# A helical minibinder against a Chryseobacterium DUF4136 protein

The surface that the binder covers on the DUF4136 domain-containing protein from Chryseobacterium has two chemically distinct parts. One is a helical face rich in charged side chains. The other is formed by loops, where glycines lie among hydrophobic residues and leave the backbone accessible.

Target sequence: MKKTLFLFLIILSSCLTAQRVKVISGDYNFLKDQKFIKVVFKFEGVTFTKKKISEVQYVANRMGEIEKRSGKEEAEKWKNDWEYSKAKTFQDKFLASWNKNTDIKAATNFEMTKYTLIMEPTWVSQGIFGGIGSIPAEMNSKMSFVETDNPDNILMVVEGIKATGDNVIGIPNNNDRIAECYAKTSKMLALKVDHYTKK

Starting design, an 85-residue minibinder: MITEEEFIFKAMVLLIRYYKAKYNTDDKELQKKLWKEYLELAKEYSKIVGMNIKYLELASDIIEEASNMVYYGEYSEEYKEYLNQ

This is the structural model for those sequences.
């Protein structure tokens, strides 16, 4: 009983921390008449964990630990899930959360939108879910709104800061926790977009 | 007093059985029983090594590895003998 309450309090405390979006340059005004936005996802230069290691080192460390405990085939399964998550799951979570929280529709395959959102995580912590204690995943990101036909014209830059991704009971996968960070980042930004673009 | 190797093995077997009850049979009674047994083992081991980040990371990895084995139906050789229960 007290352990379940402790886990619950940790999760609630993490949700109340300073996760936010911060406008670095520009403003939301260019979006006021837009109905659609193209999204481009990039995953270059992301650092991982408190040690701020590269993706190559992060993947090698994860696979090495899994191989020691559970064998090479389990390590390869994790790697395949990681690649699938980058290619699909993370993006799906971002887009679903965006489209739920504002009227401006987002997709990766919109080719004729005036503006493009470029979404780039900068730092990721995969979190912990041990049953007796948990720490949510966490992500920082850089999000740039550019002209689709002239991407050197940057209209706004926003930072996503400390977006959390919880592994609530029944989600046992660090990649799924990171996917929730994408959803949280998207929700935080989309709510701001909705606020500043509604009449 | 259990060792880290003994903890890993016992926790992995419990969690594989738990995730089989969850993903394969949807047996709610067995899920509850096995999850409780895992938590008791994890609590007991935490008294030996302390509630610290390295321990929590290990526990988290075991949970994810067990779940992944069951999800794919592909089990490492060390645990295969415990899957026919």
């Amino acid at each position: 009983m007290k352990k379940t309450l402790f886990l619950f309090l940790i999760i609630l405390s993490s949700c109340l921390t300073a996760q936010r979006v911060k406008v670095i340059s520009g403003d939301y005004n260019f979006l006021k008449d837009q109905k659609f936005i193209k999204v481009v996802f990039k995953f270059e230069g992301v650092t991982f964990t408190k040690k701020k290691i590269s993706e190559v080192q992060y993947v090698a460390n994860r696979m090495g630990e899994i191989e020691k405990r559970s064998g090479k085939e389990e390590a390869e399964k994790w790697k395949n899930d990681w690649e699938y998550s980058k290619a699909k799951t993370f993006q799906d979570k971002f887009l679903a959360s965006w489209n739920k929280n504002t009227d401006i529709k987002a997709a990766t395959n919109f080719e004729m939108t005036k503006y493009t959102l470029i979404m780039e995580p900068t730092w990721v912590s995969q979190g912990i879910f041990g049953g007796i204690g948990s720490i949510p995943a966490e992500m920082n990101s850089k999000m740039s709104f550019v002209e689709t036909d002239n991407p050197d014209n940057i209209l706004m830059v926003v930072e996503g800061i400390k977006a959390t991704g919880d592994n609530v009971i029944g989600i046992p996968n660090n990649n799924d926790r990171i996917a929730e960070c994408y959803a949280k980042t998207s929700k935080m930004l989309a709510l701001k977009v909705d606020h500043y673009t509604k009449k | 007093m259990i060792t880290e190797e003994e903890f890993i093995f016992k926790a992995m077997v419990l969690l594989i059985r738990y995730y089989k009850a969850k993903y394969n049979t949807d047996d709610k009674e067995l899920q509850k029983k096995l999850w409780k047994e895992y938590l008791e083992l994890a609590k007991e081991y935490s008294k030996i090594v302390g509630m610290n980040i390295k321990y929590l990371e290990l526990a988290s990895d075991i949970i994810e590895e067990a779940s992944n084995m069951v999800y794919y139906g592909e089990y490492s050789e060390e645990y295969k003998e415990y899957l026919n229960q």

All structures and binding outcomes here are computational estimates, and none has been measured.

In the starting model, the binder's third helix spans both surfaces. Its second helix meets the target loop around F129 and I132, while the turn after the third helix lies near target S70 and K77. Each trial mutates the best design so far and is compared with it.

## The third helix and the turn beyond it

Trial 1 introduces Y71K, which ranks worse than the starting design. Binder Y71, late in the third helix, has no consistent contact with the target, and the variant cannot be placed reliably. The contacts do not explain this result, and the tyrosine stays.

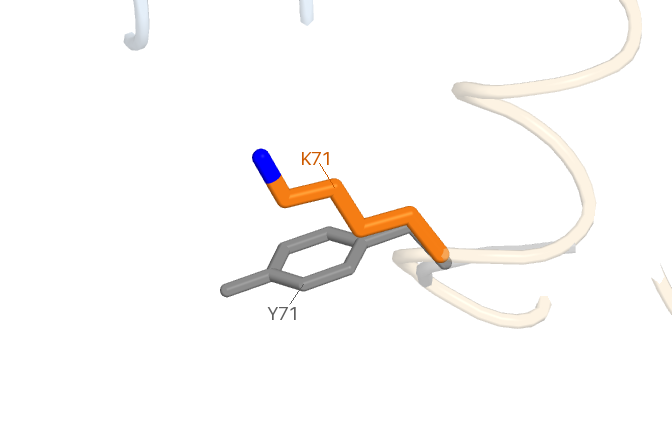
Y71K overlaid on the earlier design's pose, with the old side chain gray and the new one orange; target residues, blue in other close-ups, are too distant to be drawn. Only one of the repeated predictions is pictured each time, with dashes for its possible hydrogen bonds; the text counts only contacts that most of the models share.

In trial 2, M12G+E74P scores far below the starting design. Binder M12, in the first helix, only grazes target S70, while binder E74 rests against target K77 and makes a backbone hydrogen bond to it. No dependable model of the new contacts emerges. Glycine may loosen the helix, or proline may distort the turn, but their effects cannot be separated.

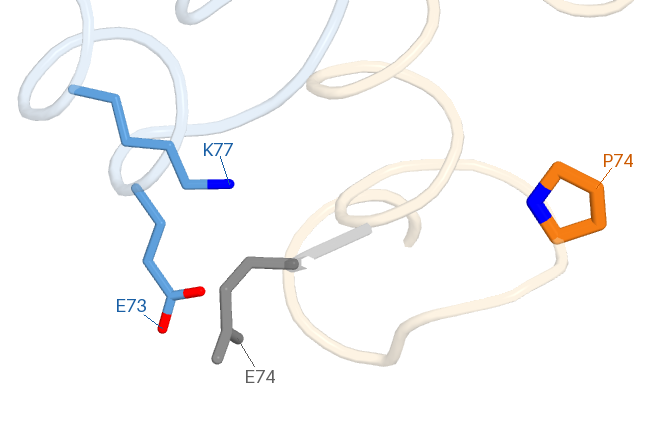
E74P overlaid on the earlier design's pose, beside target E73 and K77.

With I63L+S76A, trial 3 ranks lower. Binder I63 fits against target F129, G130 and P172, and binder S76 touches target S70 from the turn. The variant's placement is uncertain. Leucine preserves hydrophobicity but branches differently, so shape may matter here, although the loss of the serine hydroxyl could also be responsible.

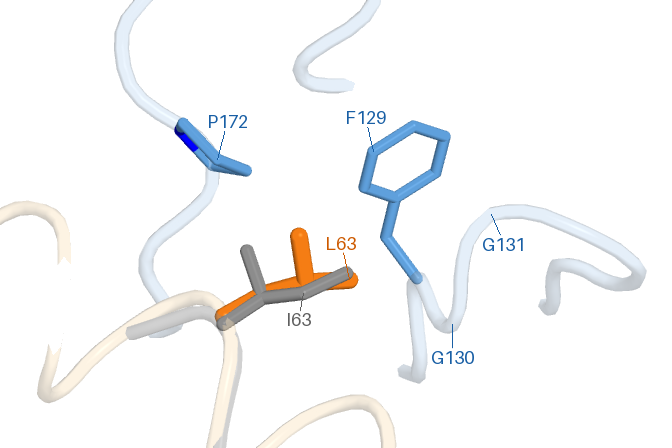
I63L with target F129, G130, G131 and P172.

Trial 4 combines S60Y+E74H, and the modelled interface deteriorates sharply. Binder S60 lies against target I128 and F129 and hydrogen-bonds to the F129 backbone. So close an approach probably leaves little room for a tyrosine ring. This remains an inference, since the variant has no reliable pose and the histidine also alters the turn beside target K77.

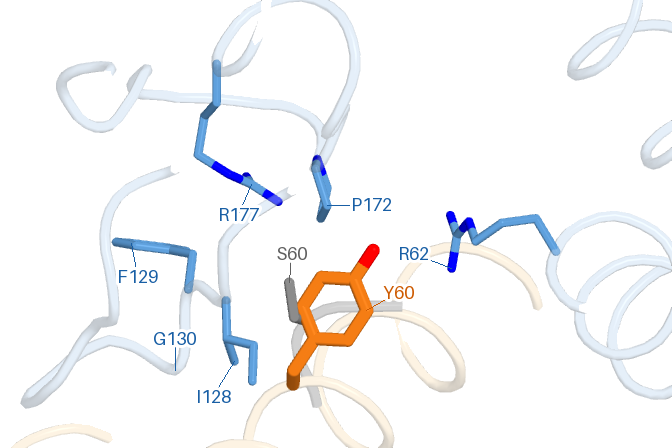
S60Y among target R62, I128, F129, G130, P172 and R177.

A59H, in trial 5, is predicted to be very harmful. Binder A59 makes only glancing contact with target G130, and the histidine variant yields no trustworthy arrangement. Alanine may serve by being small enough to let the third helix approach the loop: a residue with little contact does not necessarily have space to grow.

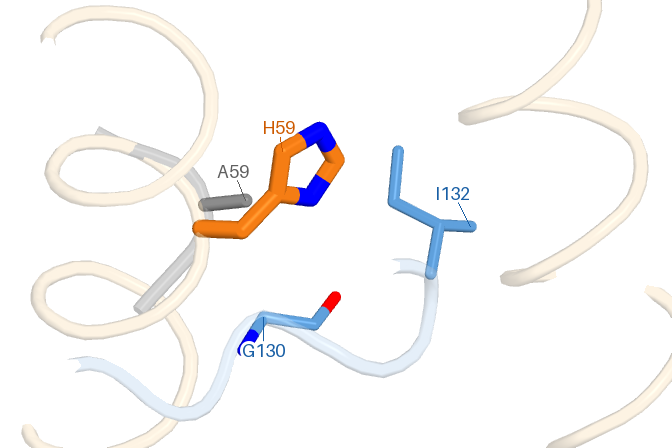
A59H superimposed on the earlier design's pose, near target G130 and I132.

Trial 6 makes the mutation E64H and ranks far worse. Binder E64 forms salt bridges with target R62 and R177, lies against P172 and N173, and hydrogen-bonds to the N174 backbone. The histidine's contacts cannot be assigned with confidence, but a largely neutral ring is presumably a poor substitute for a carboxylate beside arginines.

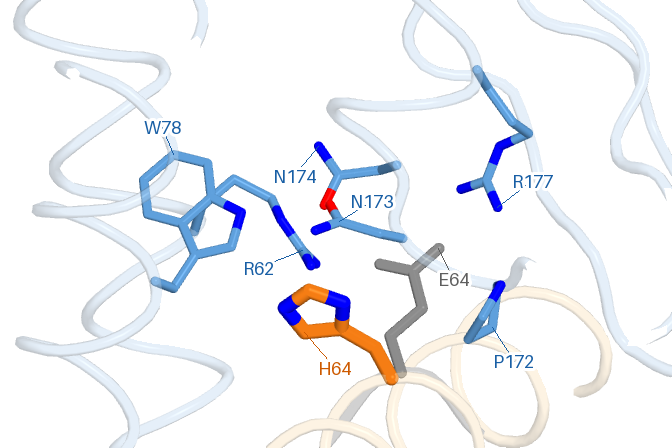
E64H with target R62, W78, P172, N173, N174 and R177.

The pair S60E+Y72L scores far below the starting design in trial 7. It replaces both the serine bonded to the target's F129 backbone and the tyrosine resting on target K77, leaving the complex poorly defined. Glutamate is longer than serine and lacks its hydroxyl donor, which may disrupt the loop contact, though leucine may share the blame. The starting design remains the best so far.

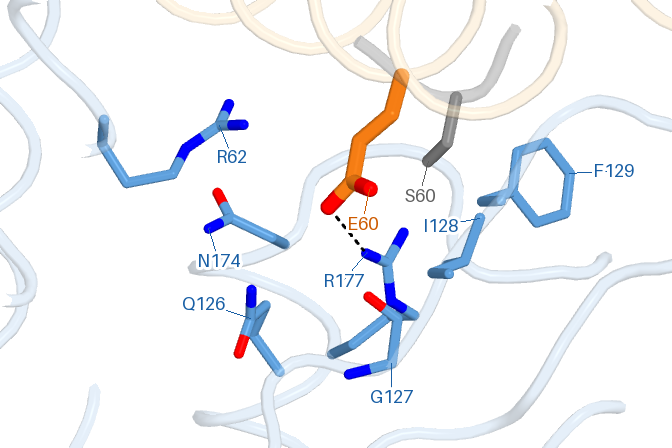
S60E near target R62, I128, F129, N174 and R177.

Trial 8 tests E74S, which ranks better. In the turn, binder E74 places its negative charge close to target E73. Serine hydrogen-bonds to that residue instead and retains the backbone hydrogen bond to target K77, although it no longer packs against the lysine. Relief of charge repulsion is a plausible explanation, and E74S is carried forward.

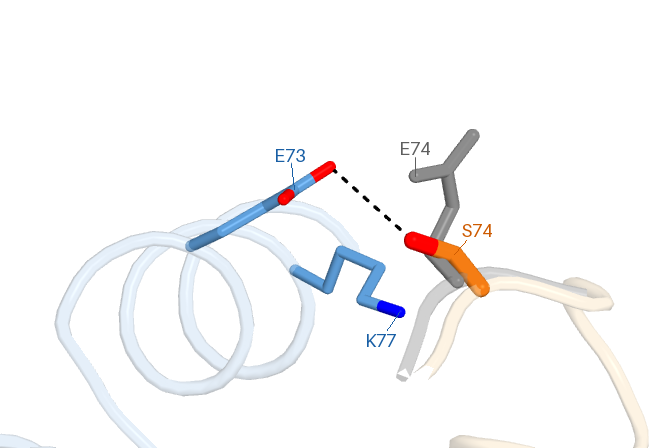
E74S beside target E73 and K77.

## The glycine-rich loop and the charged face

In trial 9, Y55V ranks far higher than the best design so far and is retained. Binder Y55, early in the third helix, leans on target I132, whereas valine scarcely reaches it. The hydrogen bond between binder S74 and target E73 also disappears. These losses do not explain the gain; possibly the smaller side chain lets the binder settle more comfortably around the loop.

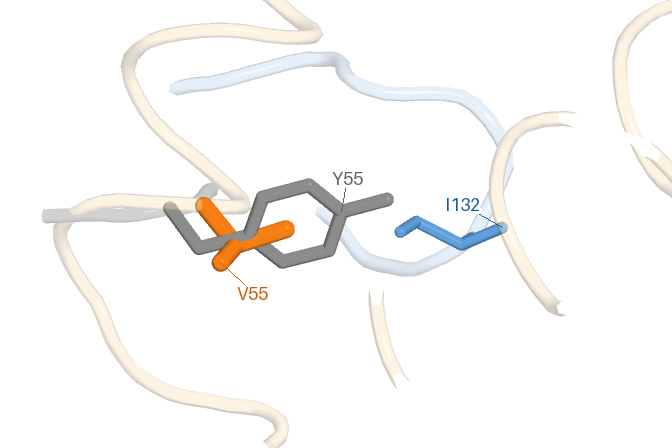
Y55V next to target I132.

E64K follows in trial 10 and is predicted to be strongly harmful. In the best design so far, binder E64 pairs with target R62, contacts N173 and N174, and hydrogen-bonds to the N174 backbone. The variant cannot be positioned with confidence, but lysine would bring a positive charge toward the arginine. Together with E64H, this suggests that the site favors an acidic side chain.

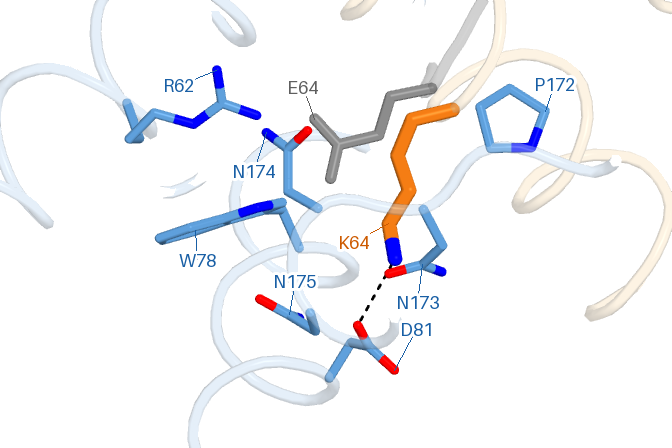
E64K among target R62, W78, D81, N173 and N174.

Trial 11 applies L39N+S60W and ranks far lower. Binder L39, in the second helix, covers target G131, while binder S60 holds its hydrogen bond to the F129 backbone. No reliable pose shows what replaces these contacts. Asparagine makes a nonpolar contact polar and tryptophan adds considerable bulk, so either could disturb the fit to the loop.

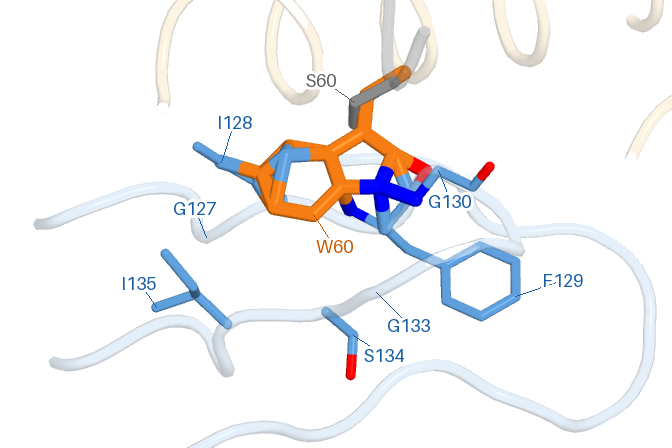
S60W with target G127, I128, F129, G130, G133, S134 and I135.

With K43W+Y72H in trial 12, the modelled interface improves greatly. In the second helix, binder K43 hardly meets target I132, whereas tryptophan packs against it, offering a broad nonpolar face to an aliphatic side chain. At the end of the third helix, H72 keeps the tyrosine's contact with target K77 and adds hydrogen bonds to target E74 and D81.

Other contacts shift as well. Binder D61 and E65 now lie against target R62, with which D61 also gains a backbone hydrogen bond. D61 stops packing against target R69, binder E65 loses its hydrogen bond to target S70, and binder S74 loses its backbone bond to K77. Both mutations are chemically plausible contributors, and both are carried forward without either being credited alone.

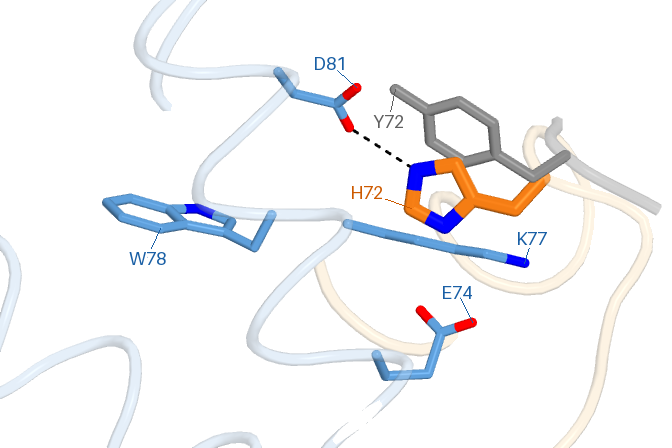
Y72H with target E74, K77, W78 and D81.

Trial 13 introduces H72K+S74K, which scores far below the best design so far. Binder K72 still touches target K77 but trades the histidine's hydrogen bonds for a salt bridge with target D81. Binder K74 pairs with target E73, replacing the serine's hydrogen bonds to target E74 and K77. Further along the interface, binder D61 loses its packing and backbone bond with target R62, and joins binder L58 against target R69.

New salt bridges thus do not guarantee a better rank. Flexible lysines may be costly to immobilize, or may shift the third helix, but the trial isolates neither mutation.

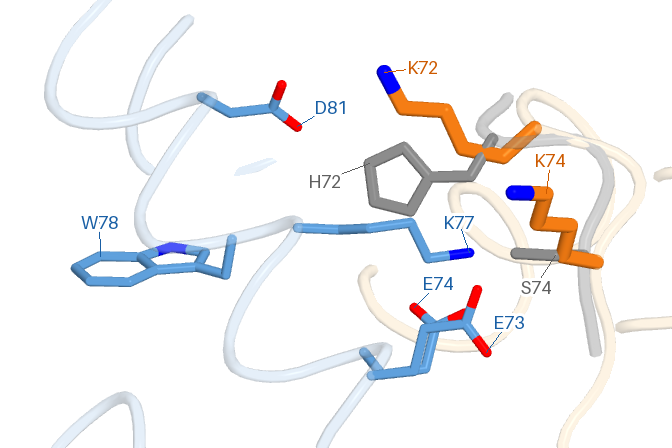
H72K+S74K facing target E73, E74, K77, W78 and D81.

## The central interface and its flanking helices

S60M+M69K ranks far worse in trial 14. Binder S60 bonds to the target's F129 backbone, and binder M69 rests against target E74. Although lysine might seem a natural partner for that glutamate, the variant has no dependable pose in which to assess it. Methionine at position 60 adds length and removes the hydroxyl, which could account for the result regardless of the lysine.

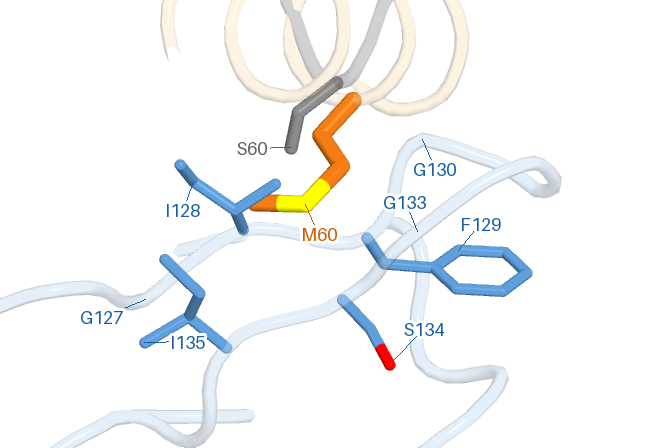
S60M overlaid on the earlier design's pose, with target residues including I128, F129, G130 and G133.

Under S60Y+D61Y, in trial 15, the modelled interface deteriorates markedly. Binder Y60 touches target Q126 and I128 but lacks the serine's packing and hydrogen bond with F129. Binder Y61 remains against target R62 but gives up the aspartate's salt bridges to R62 and R69. Binder Y19, L56 and E64 also lose their packing with target P172, I128 and N173, respectively. The rings may displace the helix, although added bulk and lost charge cannot be disentangled.

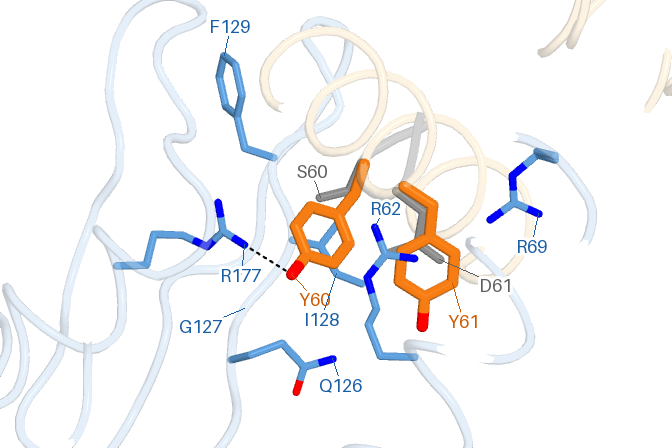
S60Y+D61Y with target R62, R69, Q126, I128 and F129.

Trial 16 makes the mutation E78P, which is predicted to be harmless, ranking about level with the best design so far. Both glutamate and proline at this fourth-helix position only brush target R69, and the loss of the hydrogen bond from binder S74 to target E74 has no evident cost. Proline may be tolerated because it sits near the start of the helix. The mutation is not retained.

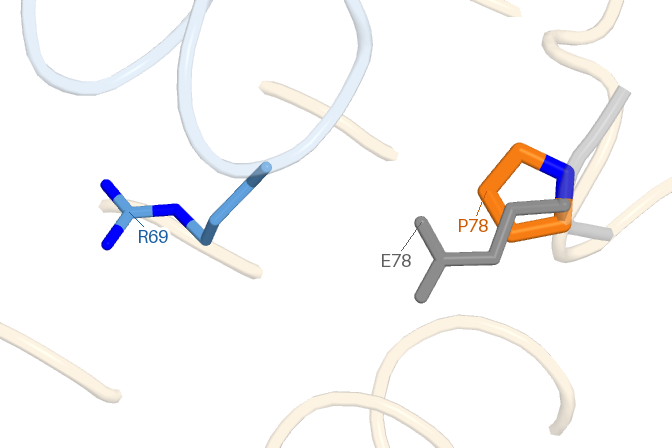
E78P near target R69.

In trial 17, Y38S ranks far lower. Binder Y38 reaches from the second helix to hydrogen-bond with the backbone of target G130. The variant's binding arrangement is uncertain, but serine, despite also bearing a hydroxyl, is probably too short to span the gap. Removing the ring may also disturb the binder's own packing.

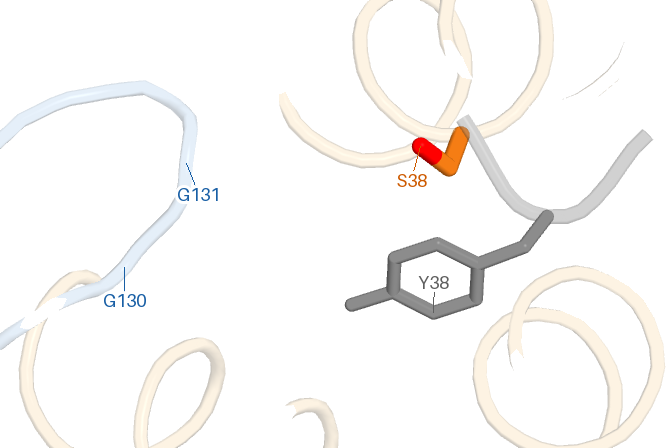
Y38S beside target G130 and G131.

Trial 18 pairs E57M+E65Y and scores far below the best design so far. Both sites lie in the third helix: binder E57 contacts target I128, while binder E65 lies against target R62 and I66 and forms salt bridges with R62 and R69. The new contacts cannot be modelled reliably. Losing the acid beside the arginines is a reasonable explanation, though an effect of the methionine is not excluded.

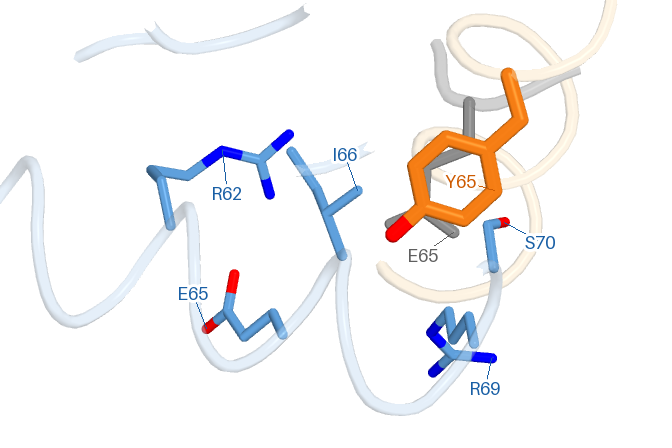
Binder mutation E65Y with target R62, E65, I66, R69 and S70.

## The interface as a whole

The best design overall comes from trial 12. It carries K43W+Y55V+Y72H+E74S and ranks far better than the start, with a confidently predicted interface.

Final sequence: MITEEEFIFKAMVLLIRYYKAKYNTDDKELQKKLWKEYLELAWEYSKIVGMNIKVLELASDIIEEASNMVYHGSYSEEYKEYLNQ

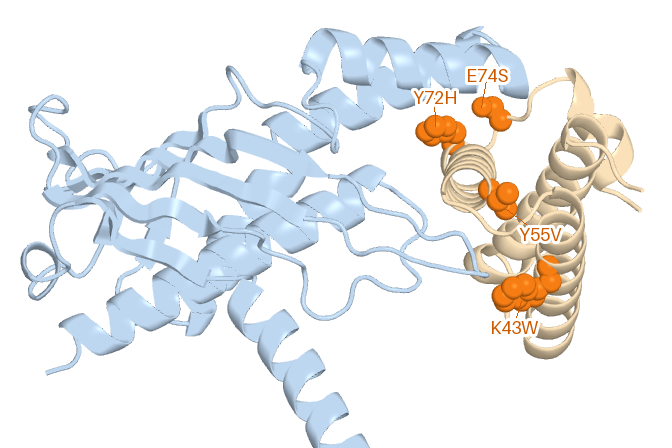
The final complex, with the target pale blue, the binder pale orange and the side chains that differ from the start as orange spheres.

At the target's glycine-rich loop, the predictions favor hydrophobic cover combined with hydrogen bonds to the backbone. Binder W35, L39, W43, L56 and I63 supply much of the cover, while Y38 and S60 bond to target G130 and F129. Position 38 appears to need the reach of tyrosine, whereas alanine is preferred to histidine at 59 and valine to tyrosine at 55. Every larger replacement for S60 ranks far worse, although each comes with a second mutation.

Opposite target R62 and R69, the predictions favor acidic side chains at binder positions 61, 64 and 65, with the most direct evidence for E64. Near target E73, E74, K77 and D81, they favor the largely neutral hydrogen-bonding residues H72 and S74, of which only the serine is tested alone. The changes to avoid, on this computed evidence, are added bulk at binder positions 59 and 60, shortening of Y38, loss of the central acids, glutamate at 74, and paired lysines at 72 and 74.